# Designing a minibinder against a Nudix hydrolase domain-containing protein

The target was a Nudix hydrolase domain-containing protein from the Patescibacteria group.

Target sequence: MLPTLLTTTILTNKNGDLLLVKRANNPFFGLWSLPGGKVNTDELLSESSIREIEEELGIKMKEVTPIGFIELDKPNHAIVFIYSSIFIFDEDKLDPATREISDIKWVSIDKIDSYEPFPPNHRKVIDFYLNKIQARKC

Starting minibinder sequence: SDSEEALLVALKEYLQKLDESNKEEFIEIVKSFLEYFKNKYKLSEKVKDLIKEVEEKIKVIEKKLKESQ

Predicted starting complex, target first:
Amino acid sequence: MLPTLLTTTILTNKNGDLLLVKRANNPFFGLWSLPGGKVNTDELLSESSIREIEEELGIKMKEVTPIGFIELDKPNHAIVFIYSSIFIFDEDKLDPATREISDIKWVSIDKIDSYEPFPPNHRKVIDFYLNKIQARKC
Amino acid sequence: SDSEEALLVALKEYLQKLDESNKEEFIEIVKSFLEYFKNKYKLSEKVKDLIKEVEEKIKVIEKKLKESQ
């Protein structure tokens, strides 16, 4: 059985805040999540990440950095490729796509859990990232 | 071959990105990916050949990093 290929992107600003996007679609309508989506058949993983950001947020990132991956068995078999980028544009340039995203917010790491619940795969990506930056301290 | 789709997509990107970047963190991500999927999926010869190509590229990059200061 062929897994679904997904990208999910950790965007941070100069303060280290994480960009969350509020879903305007089912499933998980109204939950805070991360930018991302399915990889198209004729694109690289990094191109998928950049395209999803442009489609969802109206900004064309110049580059994104791979930081890892997770495999999901449920509800569907999927591999999530995790990218990061530091957002260097004026934050007022963000232009969320209203059919997909109803709100955006830059959230400090220490307050991220107050935005629960997240979609389960996005919770796992957030945890992956938090573990990665905490490992840097040790 | 059906279970290989993620490997093919990722290997294509990693091969291309290794030509553009030699950052140690990225190399470790690629190694982790190869280790995880080599043991999990039955691989076709095309995938095995791409893996060998990626592994050889990493060896060359790591040798250059060891030698440069």
């Amino acid at each position: 059985m062929l897994p679904t290929l997904l990208t999910t992107t950790i965007l941070t600003n100069k303060n280290g805040d994480l960009l969350l996007v509020k879903r305007a679609n089912n499933p998980f309508f109204g939950l805070w999540s991360l930018p991302g989506g399915k990889v198209n058949t004729d694109e690289l993983l990094s191109e998928s990440s950049i395209r999803e950001i442009e489609e969802e947020l109206g900004i064309k990132m110049k580059e994104v950095t791979p930081i890892g991956f997770i495999e999901l068995d449920k509800p569907n078999h999927a591999i999530v490729f995790i990218y990061s980028s530091i957002f260097i544009f004026d934050e007022d340039k963000l232009d969320p796509a209203t059919r997909e995203i109803s709100d955006i917010k830059w959230v400090s790491i220490d307050k991220i859990d107050s935005y629960e619940p997240f979609p389960p795969n996005h919770r796992k990506v957030i945890d992956f990232y938090l573990n990665k930056i905490q490992a840097r301290k040790c | 071959s059906d279970s290989e789709e993620a490997l093919l997509v990722a290997l294509k990107e990693y091969l291309q990105k290794l030509d553009e970047s030699n950052k140690e963190e990225f190399i470790e991500i690629v190694k982790s990916f190869l280790e995880y999927f080599k043991n999990k999926y039955k691989l076709s010869e095309k995938v095995k050949d791409l893996i060998k190509e990626v592994e050889e590229k990493i060896k060359v990059i790591e040798k250059k990093l060891k030698e440069s200061q």

All structures and binding effects here are model predictions, and experiments might show something different.

## The aromatic face of helix 2

In round 1, the variant carrying F26M and F33Q was predicted to be a weaker binder than the starting sequence, which remained the working design. On the binder's second helix, F26 had rested against target P66, and F33 against target F69 and F81. The variant could not be placed on the target with confidence. Losing both rings probably undermined a hydrophobic core, though neither replacement was tested alone.

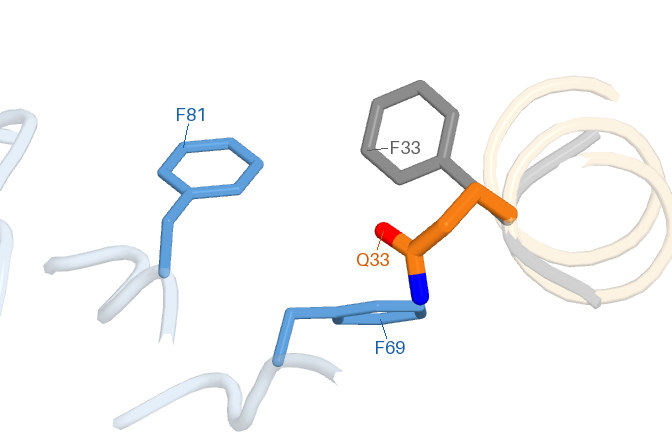
F33Q near target F69 and F81, with the variant overlaid on the earlier pose, the old side chain gray, the new one orange and target residues blue. Only one of the repeated predictions is pictured each time, with dashes for its possible hydrogen bonds; some don't hold up in repeat predictions, and the text doesn't count them.

In round 2, the F26Y variant was modelled as binding about as tightly as the working design. Tyrosine met target P66 just as phenylalanine had, suggesting that the ring made the contact and the hydroxyl added little. F26 was retained.

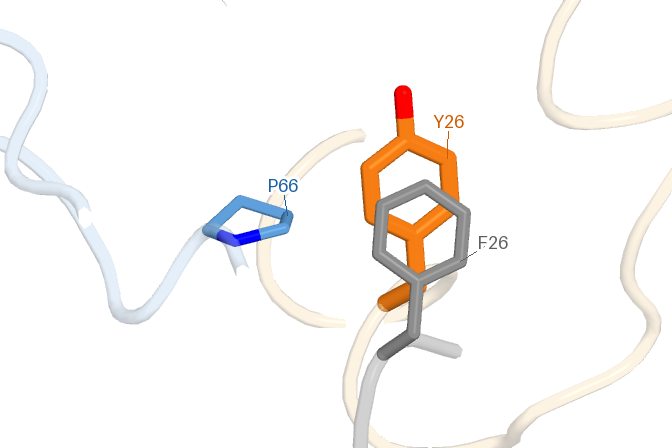
F26Y beside target P66.

Round 3 combined E5D and Y36V, and computed binding was stronger than for the working design. On helix 2, V36 still lay against target F69 and E71, without the hydrogen bond that tyrosine had made to E71, so that bond appeared dispensable. On helix 1, D5 reached target T41, where E5 had lacked a steady partner. Binder D2 also met T41, and binder K40 packed against target E71. Both replacements were carried forward.

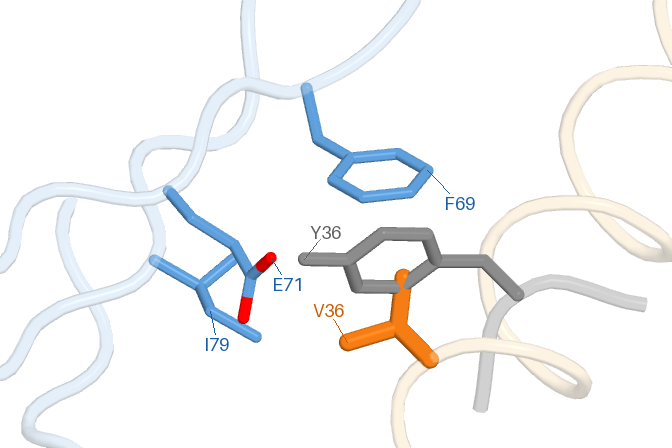
Y36V with target F69, E71 and I79.

## Helix 1 and the target's 41–46 stretch

In round 4, the variant with E13I and Y14N was predicted to be a weaker binder than the working design. Binder E13 had packed against target L44 and L45 and formed hydrogen bonds to the backbone of L45 and S46 and the side chain of S46. Isoleucine, whose side chain cannot form hydrogen bonds, kept only the L44 contact. N14 traded tyrosine's packing on L45 for a contact with L44 and a hydrogen bond to the L45 backbone, which may have been too little compensation. The pair was dropped.

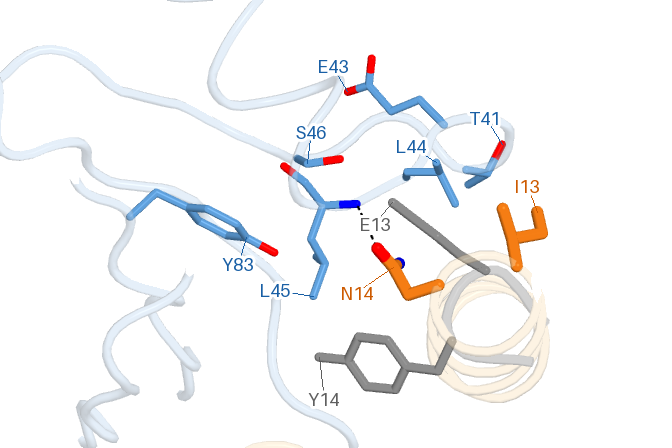
E13I and Y14N among target T41, E43, L44, L45, S46 and Y83, with the old binder overlaid on the new pose.

In round 5, S3E with D5A gave tighter modelled binding than the working design. Binder E3 touched target L2, as serine had, while A5 gave up the contact with target T41. Binder V9 gained a contact with target D42, and binder K40 stopped packing against target E71. These small shifts did not clearly explain the gain, although glutamate and alanine both favor helices more than the residues they replaced. Both joined the working design.

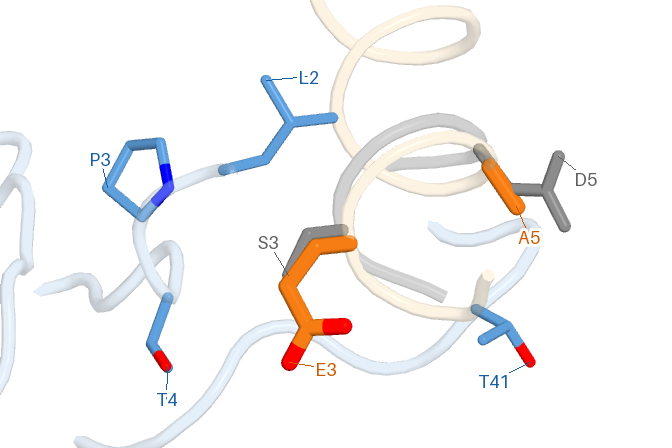
S3E and D5A near target L2, P3, T4 and T41.

## The target's N-terminus and neighboring strands

Round 6 paired E4K with F33Y, and computed binding fell far below that of the working design. Binder K4 only grazed target L2, against which glutamate had packed. Binder Y33 left target F69 and F81 for P3, H77 and I79, forming hydrogen bonds to E71 and H77, and the whole binder shifted. The new bonds apparently could not make up for the original fit, and the variant was set aside.

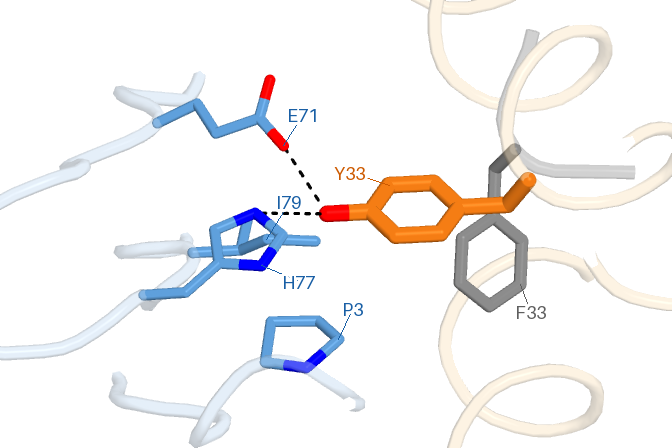
F33Y with target P3, E71, H77 and I79, with the old binder overlaid on the new pose.

In round 7, the variant with E3D and F33W was predicted to be a much weaker binder than the working design. Binder D3 still touched target L2, and W33 kept target F69 and F81 while adding I79. However, binder A6 lost target L5, and binder V9 lost target D42. The larger ring may have nudged helix 1 out of place, or aspartate may have weakened that helix. Neither replacement was kept.

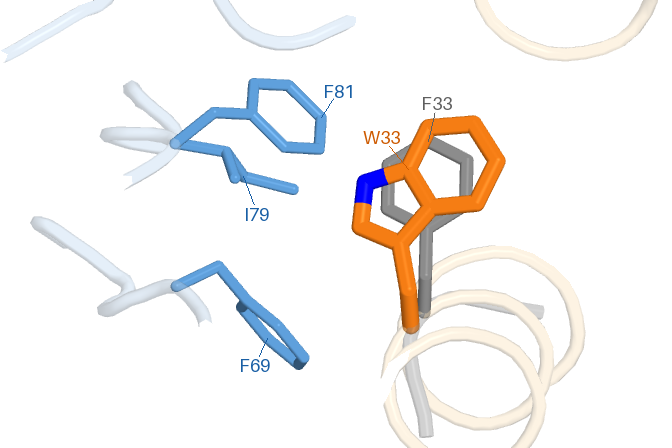
F33W against target F69, I79 and F81.

In round 8, the variant with L7F and K40A was modelled as binding far less tightly than the working design, and was discarded. Binder L7 had packed against target L2, while binder K40, at the end of helix 2, had formed a salt bridge with target E71. The variant had no reliable pose. Crowding by the new ring, loss of the charge pair, or both could have been responsible.

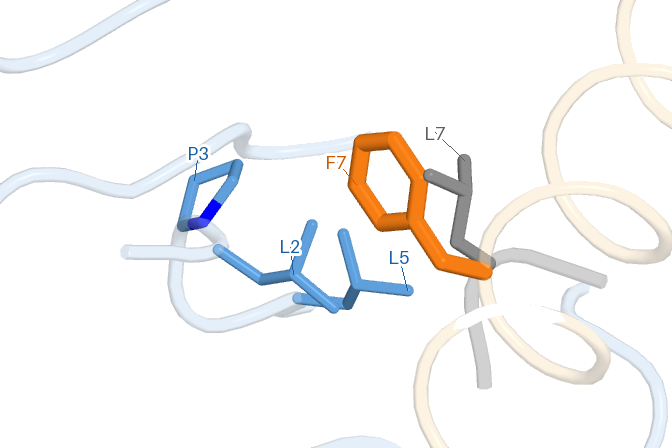
L7F near target L2, P3 and L5.

Round 9 tested D2E, and computed binding was about as strong as for the working design. Near the start of helix 1, the longer acid exchanged a contact with target T41 for a salt bridge to target K38. Exposed salt bridges compete with water and often contribute little, which may explain the even trade. D2 stayed.

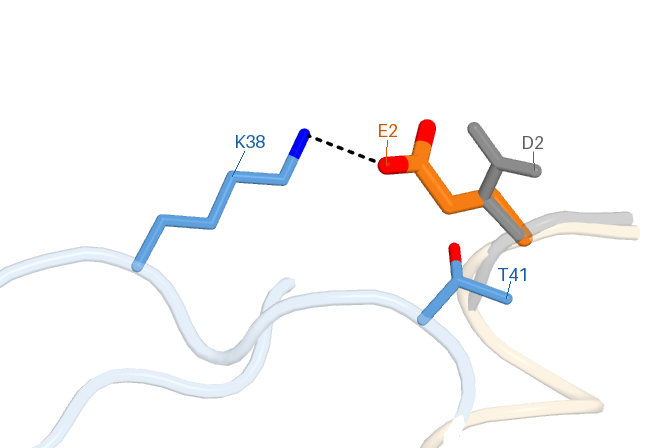
D2E with target K38 and T41.

In round 10, the variant with F37V and Y41H was predicted to be a far weaker binder than the working design. Binder F37 had contacted target L2, P3 and I79, and binder Y41, in the loop after helix 2, had covered target M1, L2 and P3. Valine scarcely reached L2, histidine found no steady partner, and the binder moved. Large aromatic side chains seemed necessary in this region to hold the target's nonpolar N-terminus, so the originals remained.

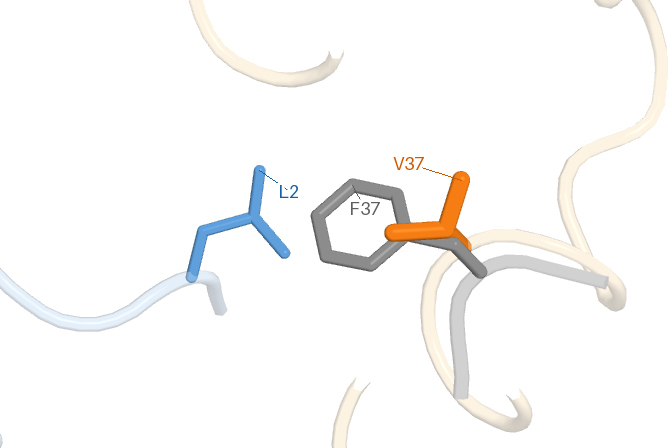
F37V near target L2, with the old binder overlaid on the new pose.

## Polar anchors and the middle of helix 2

In round 11, E13N with K40I gave much looser modelled binding than the working design, and the pair was rejected. The variant's position on the target was uncertain. Asparagine is shorter and uncharged, so it may have been unable to reproduce binder E13's hydrogen bonds to target L45 and S46. Isoleucine could not replace binder K40's salt bridge to target E71, so two polar anchors were affected at once.

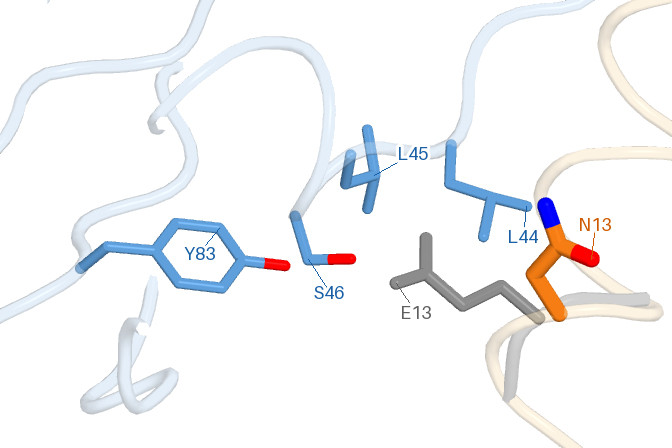
E13N near target L44, L45, S46 and Y83, with the variant overlaid on the earlier pose.

Round 12 tested S32M alone, and computed binding was far weaker than for the working design. On helix 2, methionine touched target F69 as serine had, and binder Y41 gained a hydrogen bond to target E71. The contacts did not account for the loss, although a long side chain may have fitted poorly here. S32 was kept.

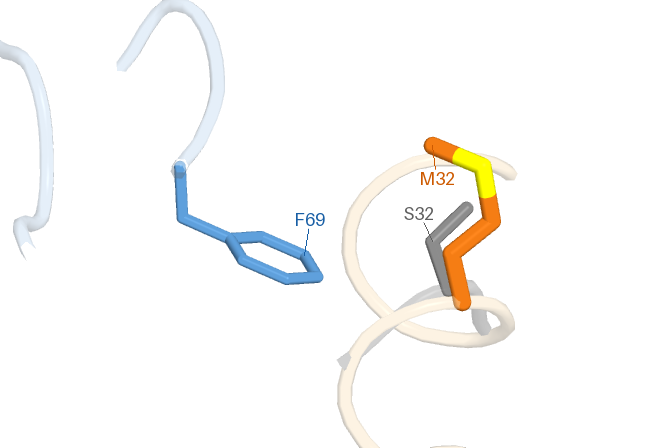
S32M beside target F69.

In round 13, the variant with E3M and I29L was predicted to be a much weaker binder than the working design. Binder M3 left target L2 for H77 and I79. Binder L29 kept isoleucine's contacts with target I67 and G68 and spread onto P66 and F69, while binder V36 lost target E71. Touching more of the target thus did not mean a better fit, though the cause was unclear. The pair was not adopted.

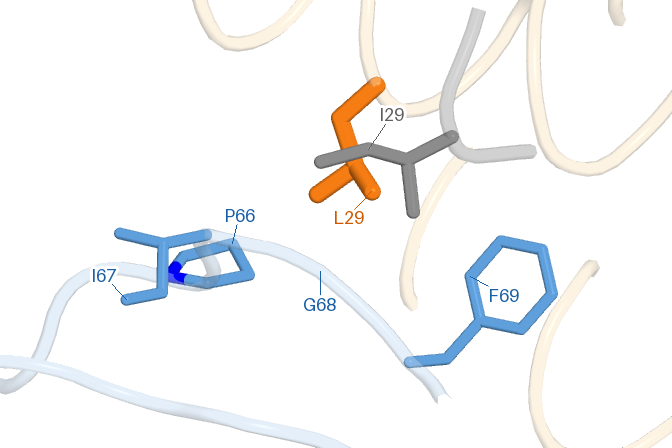
I29L along target P66, I67, G68 and F69.

In round 14, the variant with E25W and I29N was modelled as binding far less tightly than the working design. Binder E25 had formed salt bridges with K132 and R136 on the target's C-terminal helix, which tryptophan could not do. Asparagine put a polar amide where binder I29 had covered target I67 and G68. No dependable pose emerged, and both replacements were dropped.

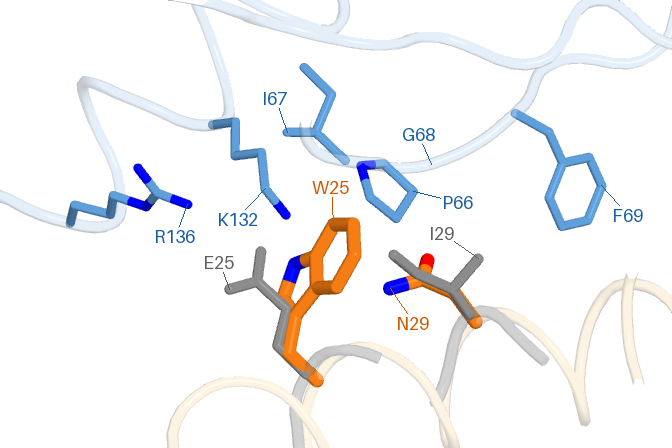
E25W and I29N near target P66, I67, G68, F69, K132 and R136, with the variant overlaid on the earlier pose.

Round 15 combined E4M and I29T, and computed binding was much weaker than for the working design. Binder M4 still met target L2, but T29 left target I67 and G68 for F69 as the binder shifted. Threonine branches like isoleucine but is smaller and more polar, so it may have filled the site poorly. The working design was unchanged.

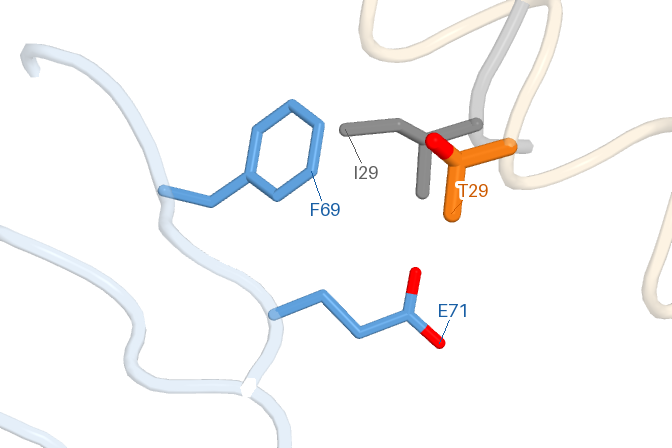
I29T with target F69 and E71, with the old binder overlaid on the new pose.

In round 16, the variant with Y14D and E25R was predicted to be a far weaker binder than the working design, and it too was set aside. It could not be confidently positioned. Aspartate removed the binder ring that had rested on target L45, and arginine put a positive charge where glutamate had paired with target K132 and R136. Lost packing and charge repulsion were both plausible causes.

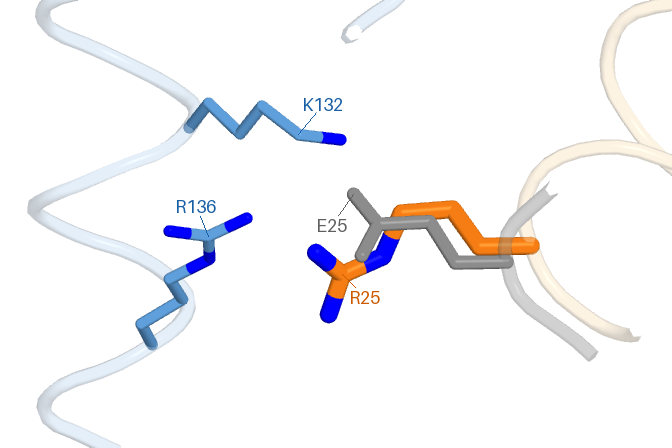
E25R near target K132 and R136, with the variant overlaid on the earlier pose.

## Packing along both helices

In round 17, the A6S variant was modelled as binding more tightly than the working design. On helix 1, serine lay against target L5 just as alanine had, so the contacts offered no explanation. A small hydroxyl may have suited the nearby polar loop of the target, but no new hydrogen bond appeared. A6S was carried forward.

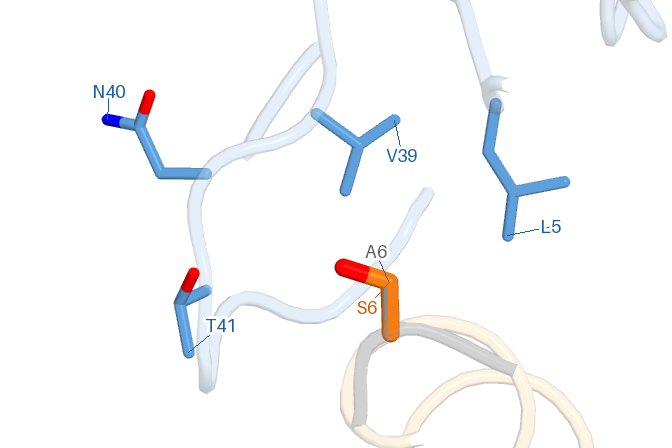
A6S near target L5, V39, N40 and T41.

Round 18 tested I29F alone, and computed binding was far weaker than for the working design. The ring kept target G68 and reached P66 and F81, but lost I67. Binder F33 also lost target F69, binder E25 its salt bridge to target K132, and binder E13 its hydrogen bond to the backbone of target S46. Together with the other variants at this position, this suggested a site closely matched to isoleucine's shape, and I29 stayed.

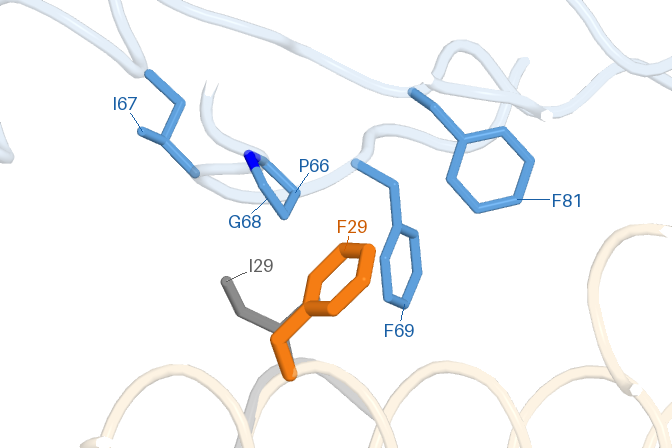
I29F among target P66, I67, G68, F69 and F81.

In round 19, the variant with E4H and V9I was predicted to be a much weaker binder than the working design. On helix 1, E4 had packed against target L2, and V9 against target D42 and L44. The variant had no trustworthy pose, leaving open whether the histidine or isoleucine's extra carbon mattered more. Neither was kept.

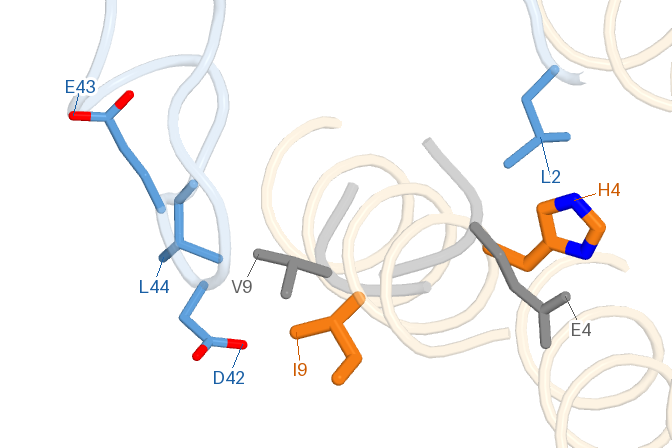
V9I and E4H near target L2, D42, E43 and L44.

## What this target wants from a binder

The best design overall came from round 17 and differed from the start by S3E, E5A, A6S and Y36V. It was predicted to bind far more strongly than the starting sequence, with a confidently modelled interface.

Final sequence: SDEEASLLVALKEYLQKLDESNKEEFIEIVKSFLEVFKNKYKLSEKVKDLIKEVEEKIKVIEKKLKESQ

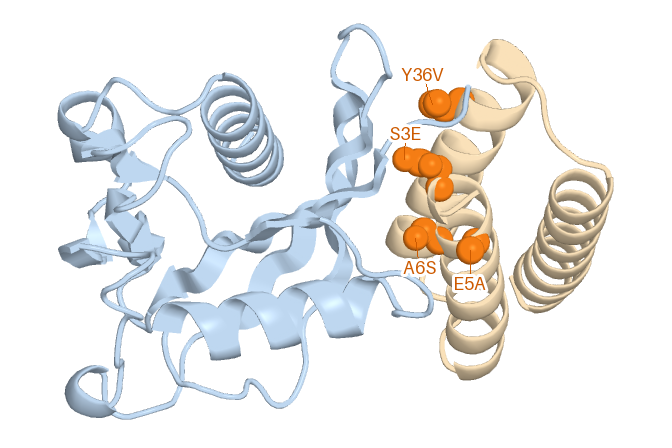
The whole final complex, with the target pale blue, the binder pale orange and side chains that differ from the start shown as orange spheres.

The predictions favored a closely fitted nonpolar face on binder helix 2: phenylalanine or tyrosine at 26 against target P66, isoleucine at 29 against target I67 and G68, and phenylalanine at 33 against target F69 and F81. Small serine at 32 and compact valine at 36 suited the surface around target F69. Binder F37 and Y41, helped by L7, covered the target's N-terminus, while binder V9, A10 and Y14 lined target L44 and L45.

Around this core, the predictions favored glutamate at binder position 13 for hydrogen bonds to target L45 and S46, glutamate at 25 opposite target K132 and R136, and lysine at 40 opposite target E71. These anchors were only ever replaced alongside another residue, so their individual importance remained an inference.

The most room for change lay near the start of helix 1, where the predictions favored E3 with A5, and S6, and tolerated either acid at 2, although every variant that replaced binder E4 fared much worse. They argued against extra bulk at binder positions 29 and 32, departures from phenylalanine at 33, shrinking the aromatics at 37 and 41 together, and removing or reversing the anchoring charges. New contacts were of little value when the established fit was lost.